# Side-chain recognition in a minibinder interface

The target is a dihydroneopterin aldolase/epimerase domain-containing protein from Alphaproteobacteria.

Target sequence: MSAAPSTVSIAMRGVELNVRIGEHAWEKIEAQRLHLELTLQFGFHAYNERHGSYVNYDPLRVFLKALEERPHTERIETLARDILFACFELTPAERVELSISKPDIFPEMQGVGLRYDVTRSDFGA

Starting binder sequence: SVRETFRRMKKLIDKVEDELLYQYALLIFYIFFVTGDERMEDALVELLREAEGGKLTDEEMKKLVRRYAKEVGLSEESFEKLLKRAKQ

Modelled complex:
């Protein structure tokens, strides 16, 4: 029986940004809240051998905040792919889970959004 | 493209060994995250060339980067915030 390899994950939870995003005309008037959660996954041995010096997530943290200064983006998928790109270019993660949602878009629900679970190889393909 | 500029800048920054130079290379990169302005790659190249010619002081590096930051429209407030982050 084969077992999945052991991993270590870094989670960035409860990320709230105010971003100019959306396709509706009323969305183009001003920035809206985005809720993000992201998990960066690494191989256990690679991470454990280097301890905390293996991953510096501060540049990624700055990248996420910088999204608030961008001009209007129409599709949330465009923003999500940019975030995934930054995760793989700024960290050695082998897998990234990203949840990105608009919590204020409709009053009858807690939000609408996308969830990605992507490997480095699949993103690079 | 912005992605190719991102990659080129990242490769250059990864080669930097001097801690002070690295901090200012990071500052340039962070300004690129905010502005998306490809002139920040020019800033990075100039910084690295000047460092090859001899050691730059903290004030010399800051002055070079501040000049580019103003050119691309970054506010003084944002510059100072990003500088603090790069120095951490």

Every structure and binding effect described here is computed, not measured.

## The helical face around target Val62 and Phe85

The first mutant is Arg3Gln/Tyr30Trp. In the starting design, the initial reference, binder Arg3 on helix 1 pairs with target Asp82, rests on Phe85 and lies near the like-charged Arg81. Binder Tyr30 on helix 2 touches target Pro59 and Val62. The mutant ranks far worse. It has no reliable modelled pose, so contacts cannot show which swap is responsible.

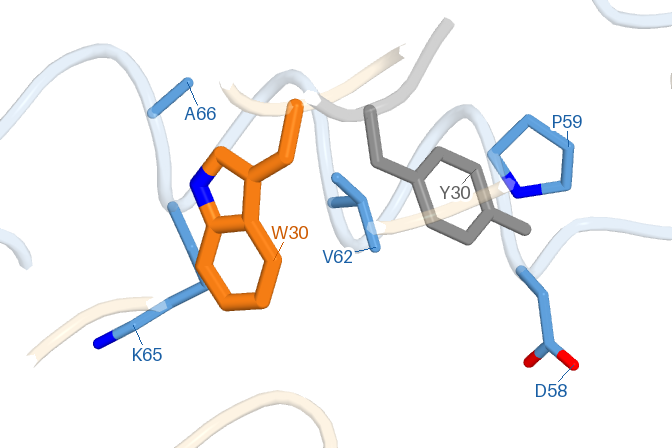
Tyr30Trp near target Pro59, Val62 and Ala66, with the old side chain gray, the new one orange and target residues blue. In every panel, a dashed line is a polar contact in that particular model; the text goes by what most predictions agree on, which may be fewer bonds.

In Val2Tyr/Arg85Thr, binder Val2 on helix 1 has no lasting contact, while Arg85 on helix 5 touches target Val62 close to target Arg61. The pair is predicted to improve binding and becomes the reference. The new tyrosine hydrogen-bonds to target Arg70 and lies against Phe85, the threonine keeps Val62, and binder Arg3 gains target Phe123. Added contact and relief of charge repulsion may both contribute.

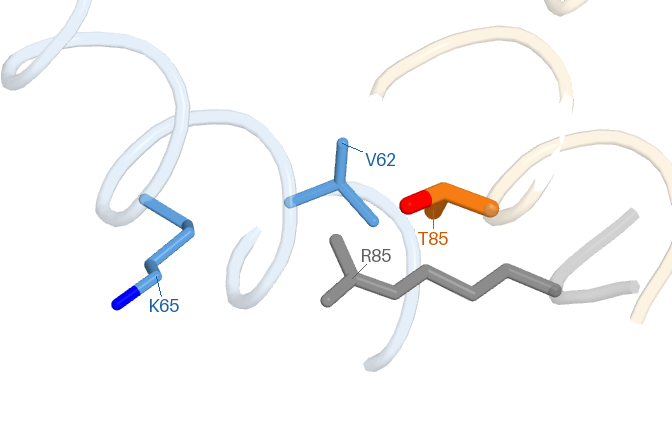
Arg85Thr beside target Val62 and Lys65.

## The nonpolar patch at target Phe63 and Leu90

Phe6Val/Ser78Asp replaces a helix 1 ring lodged among target Phe63, Phe85, Glu89 and Leu90, and a helix 5 serine hydrogen-bonded to target Glu69. A much weaker binder is expected. The pose shifts, the valine reaches only Phe85, and the aspartate has no steady partner. Lost nonpolar surface and repulsion from Glu69 are both plausible causes.

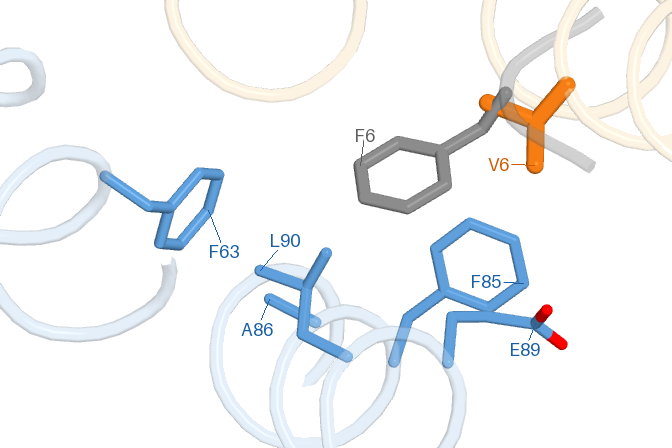
Phe6Val among target Phe63, Phe85, Glu89 and Leu90.

Phe33Glu/Lys81Arg alters helices 2 and 5. Binder Phe33 touches target Phe63 and Ala66 and makes a backbone hydrogen bond with Arg70, while binder Lys81 forms a salt bridge with target Glu69. The swaps are predicted to be deleterious. Both polar links survive, but position 33 loses Ala66 and binder Phe29 loses target Leu90. A carboxylate probably suits these nonpolar surroundings poorly.

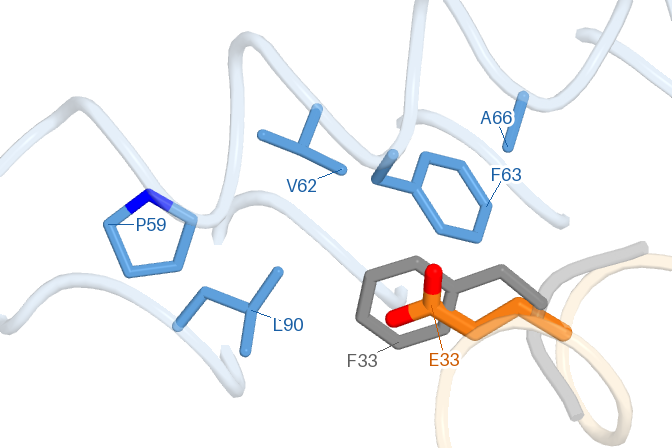
Phe33Glu near target Val62, Phe63 and Ala66.

Phe6Lys/Val34His exchanges the ring between target Phe63 and Phe85 along with a helix 2 valine that touches target Ala66 and Glu69. This is predicted to destabilize the complex severely, and no dependable pose emerges. Burying a lysine charge among nonpolar groups is likely costly, though the larger, polar histidine could share the blame.

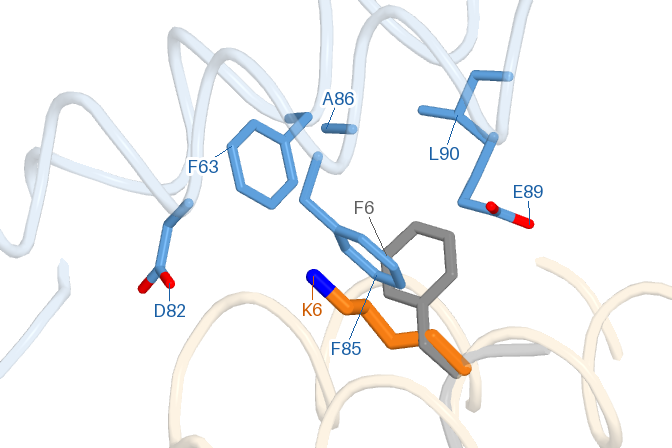
Phe6Lys, overlaid on the reference pose, among target Phe63, Phe85, Glu89 and Leu90.

Phe6Trp/Arg7Lys changes the same ring and its neighbor, binder Arg7, which leans on target Phe85 and forms a salt bridge with Glu89. The predicted effect is neutral, and the reference stays. Tryptophan keeps the ring's partners and adds target Ala86. Lysine touches Phe85 and Glu89 without the bridge, and binder Lys10 and Phe29 lose target Leu90. The gains and losses may cancel.

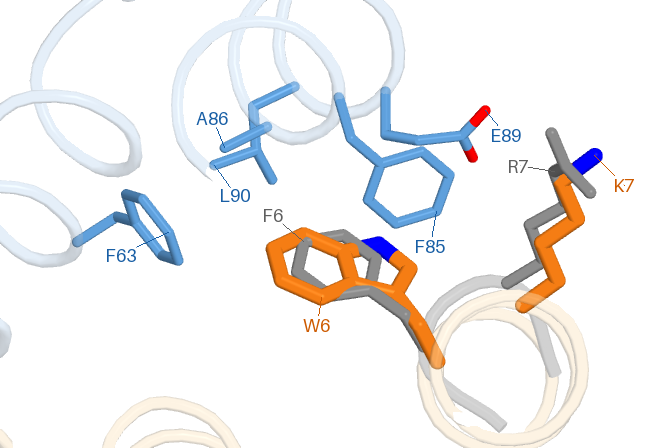
Phe6Trp/Arg7Lys against target Phe63, Phe85, Ala86, Glu89 and Leu90.

Phe6Ile/Tyr30Val puts branched side chains in place of two binder rings, one in the nonpolar patch and the other on target Val62. The mutant ranks worse. Isoleucine retains only target Phe85, while valine touches Val62 and Ala66, and helix 2 gains contacts with target Asn56 and Pro59. These additions apparently cannot make up for the reduced coverage at position 6.

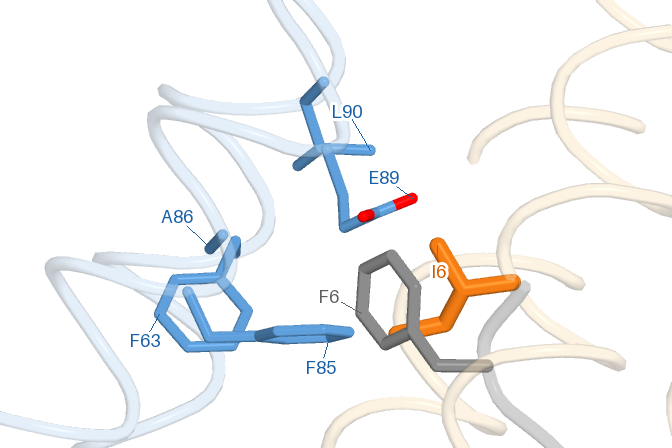
Phe6Ile among target Phe63, Phe85, Glu89 and Leu90.

## Around target Ala66, Glu69 and Arg70

Tyr2Ile/Lys81Arg replaces the tyrosine that meets target Arg70 and Phe85 and the lysine paired with target Glu69. It is predicted to impair binding. Isoleucine makes no persistent contact, whereas arginine preserves the salt bridge and binder Leu82 also reaches Glu69. The missing ring is therefore the likelier cause, although the swaps are not tested separately.

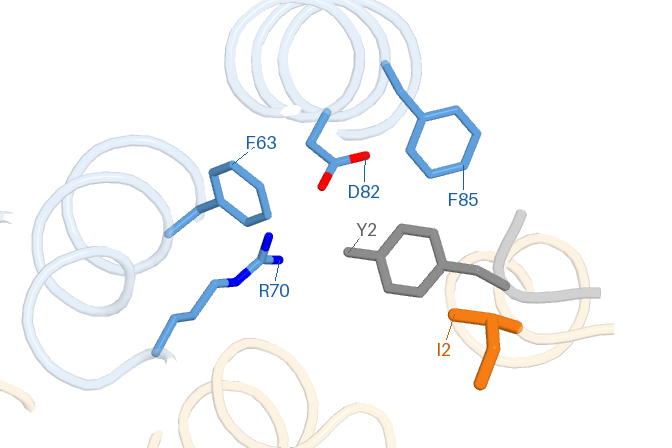
Tyr2Ile near target Arg70, Asp82 and Phe85.

In Tyr30Asp/Val34Phe, the original tyrosine touches target Val62 and the valine touches target Ala66 and Glu69. The combination is predicted to be strongly deleterious. Aspartate stays on Val62, phenylalanine trades Ala66 for Arg70, and binder Phe33 loses its backbone hydrogen bond to that arginine. Binder Tyr2 also leaves target Phe85. A charge against a nonpolar surface and excess bulk at position 34 may both disturb the fit.

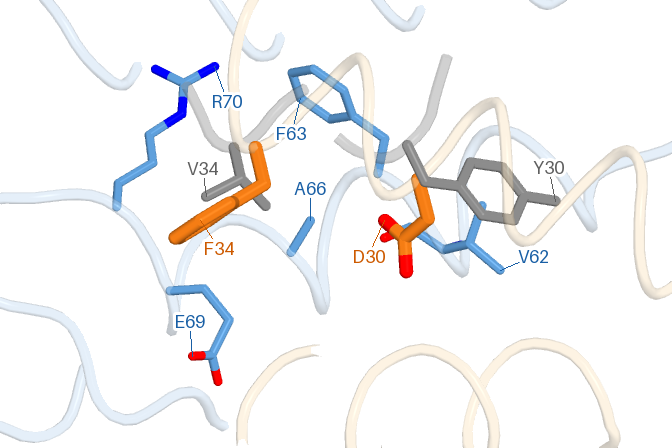
Tyr30Asp/Val34Phe facing target Val62, Ala66, Glu69 and Arg70.

Tyr30Trp/Val34Ala enlarges the side chain on target Val62 and shrinks the one on target Ala66 and Glu69. The expected result is a weaker binder. Tryptophan finds no additional partner and alanine loses Ala66, although binder Leu82 now touches it. The larger ring seems to offer little, and alanine may be too short to fill the valine's place.

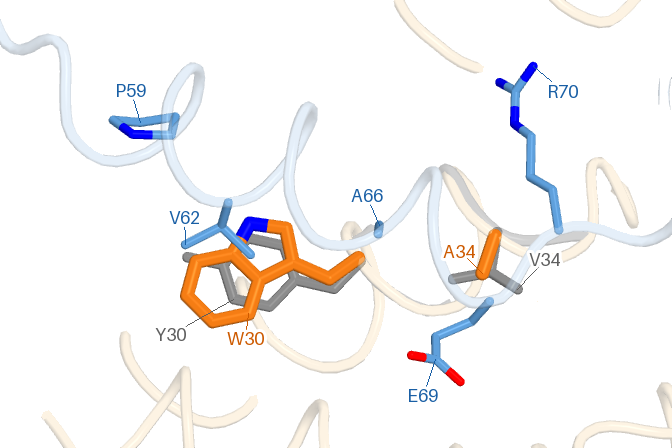
Tyr30Trp/Val34Ala facing target Pro59, Val62, Ala66 and Glu69.

## Binder helix 1 along target Phe85 and Glu89

Arg3Pro/Phe29Trp changes an arginine that touches target Phe85 and Phe123 and a helix 2 ring on target Leu90. The mutant ranks about level with the reference and is not carried forward. Proline keeps Phe85 and tryptophan keeps Leu90. The Phe123 contact looks dispensable, and proline is probably tolerated because the first turn of a helix does not need its backbone NH groups for helical hydrogen bonds.

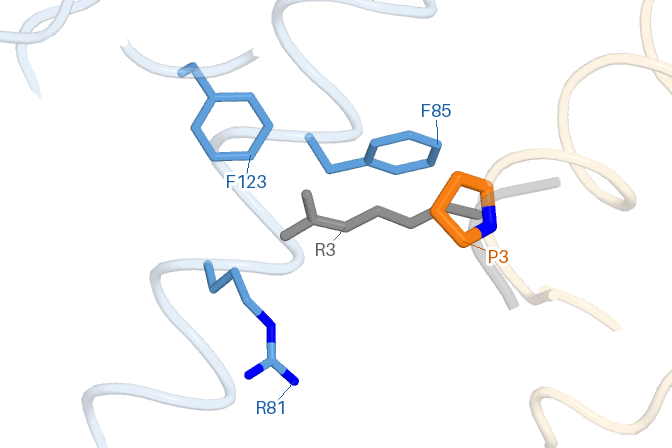
Arg3Pro near target Arg81, Phe85 and Phe123.

Tyr2Arg/Arg7Phe replaces two binder residues on target Phe85, the first also bonded to target Arg70 and the second to Glu89. Binding is predicted to be greatly impaired, with no trustworthy pose to inspect. The new arginine might repel Arg70, and phenylalanine offers Glu89 no complementary charge.

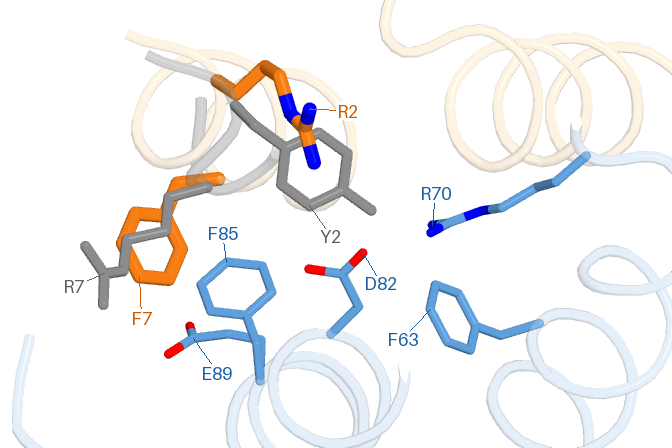
Tyr2Arg/Arg7Phe near target Arg70, Phe85 and Glu89.

Phe6Tyr/Tyr30Trp adds a hydroxyl to the ring in the nonpolar patch and enlarges the ring on target Val62. This mutant ranks far worse, and its placement on the target is uncertain. Because Tyr30Trp retains a pose alongside Val34Ala, the cost of burying the hydroxyl is a reasonable suspect, but the tryptophan may contribute too.

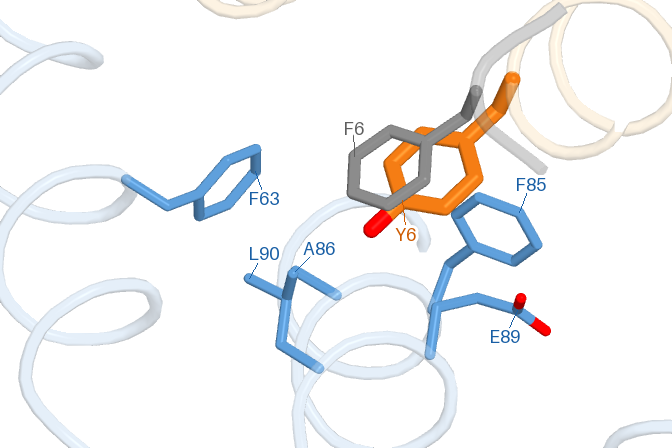
Phe6Tyr among target Phe63, Phe85, Ala86 and Leu90.

## Binder helix 2 and its flanking contacts

Phe33Trp/Val34Gln alters adjacent binder residues that together cover target Phe63, Ala66 and Glu69. The swaps are predicted to destabilize the complex. Tryptophan spreads over target Pro59, Val62, Phe63 and Leu90 but lacks the backbone bond to Arg70, and glutamine touches only Glu69. Binder Tyr2 and Phe29 lose packing, and Ser78 its hydrogen bond. The larger residues seem to fit at their neighbors' expense.

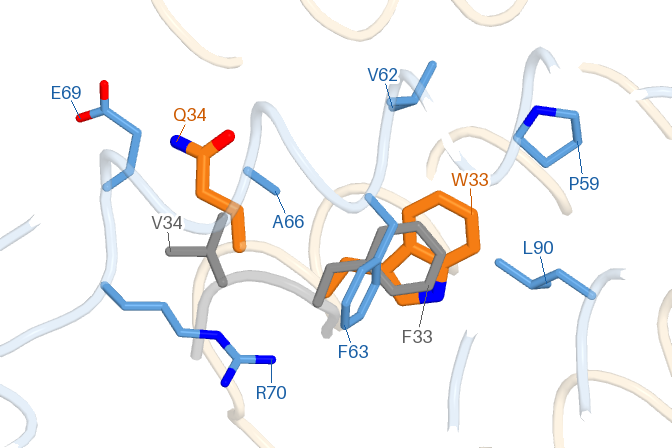
Phe33Trp/Val34Gln against target Val62, Phe63, Ala66, Glu69 and Leu90.

Arg7Asn/Val34Ile replaces the arginine on target Phe85 and Glu89 and extends the valine on target Ala66 and Glu69. It is expected to be a much weaker binder. Isoleucine keeps the valine's partners, while asparagine leaves Phe85 and exchanges the salt bridge for a hydrogen bond. Lost reach and charge at position 7 may explain this, though crowding by isoleucine cannot be excluded.

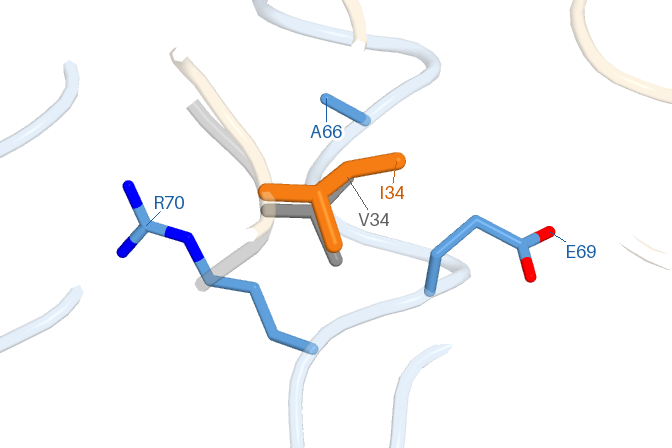
Val34Ile beside target Ala66, Glu69 and Arg70.

Tyr2Phe/Thr85Asn removes the hydroxyl from the ring that meets target Arg70 and Phe85, and changes the threonine on target Val62. The pair is predicted to be neutral, leaving the reference in place. Phenylalanine only grazes target Arg70, Asp82 and Phe85, and asparagine keeps Val62. New helix 2 contacts with target Phe63 and Leu67 may offset the lost hydrogen bond.

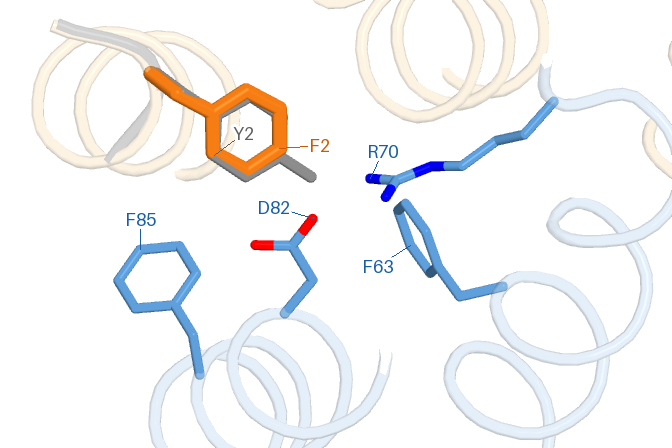
Tyr2Phe near target Arg70, Asp82 and Phe85.

Tyr30Ala/Leu56Met trims the ring on target Val62 and changes a binder loop residue with no regular target contact. The mutant is predicted to improve binding greatly and becomes the reference. Alanine just brushes target Val62 and Ala66, and methionine makes no lasting contact. Elsewhere, binder Tyr22 hydrogen-bonds to target Asn56, binder Leu26 meets target Pro59, and binder Phe6 adds target Ala86, while the salt bridge to target Glu69 and the contact with Phe123 lapse. A small residue at position 30 may let helix 2 settle more favorably, but the effect of Leu56Met is not isolated.

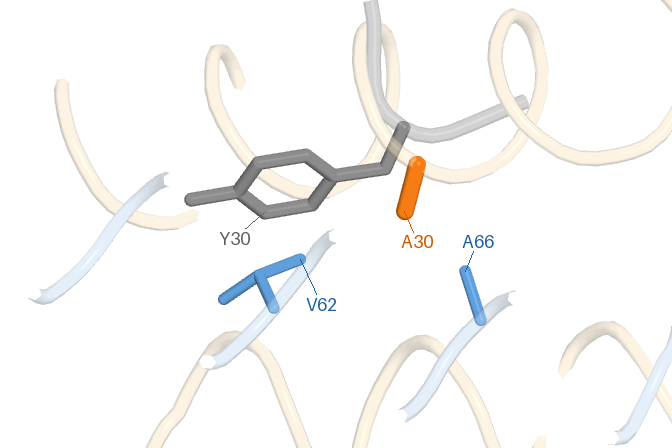
Tyr30Ala beside target Val62 and Ala66.

## The interface as a whole

The best design carries Val2Tyr/Tyr30Ala/Leu56Met/Arg85Thr and ranks far better than the start.

Final binder sequence: SYRETFRRMKKLIDKVEDELLYQYALLIFAIFFVTGDERMEDALVELLREAEGGKMTDEEMKKLVRRYAKEVGLSEESFEKLLKTAKQ

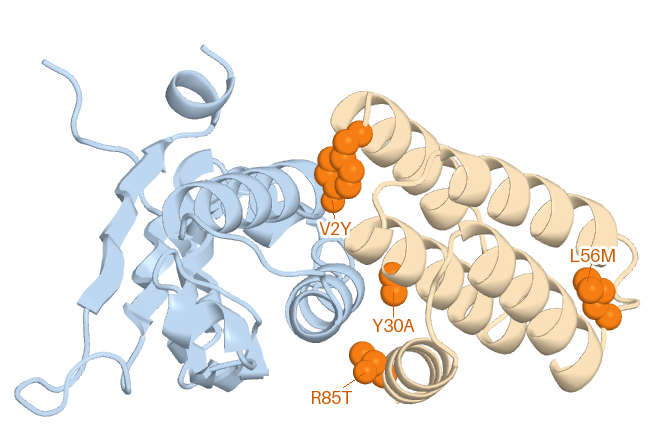
The final complex, with the target pale blue, the binder pale orange and side chains that differ from the start as orange spheres.

The predictions favor a nonpolar center, with binder Phe6 against target Phe85, Ala86 and Leu90, binder Phe33 against target Val62, Phe63 and Ala66, and binder Val34 against target Ala66 and Glu69. Tryptophan appears tolerable at binder positions 6 and 29, while alanine is the favored residue at 30.

Around that center, they favor an aromatic ring at binder position 2, a long, positive side chain at 7 facing target Glu89, a neutral hydrogen-bond donor at 78 facing target Glu69, and a small, uncharged residue at 85 near target Arg61.

They disfavor small or polar replacements at binder position 6, acidic residues or tryptophan at 30 and 33, and every tested replacement of Val34. Because all swaps come in pairs, these preferences for individual positions remain inferences.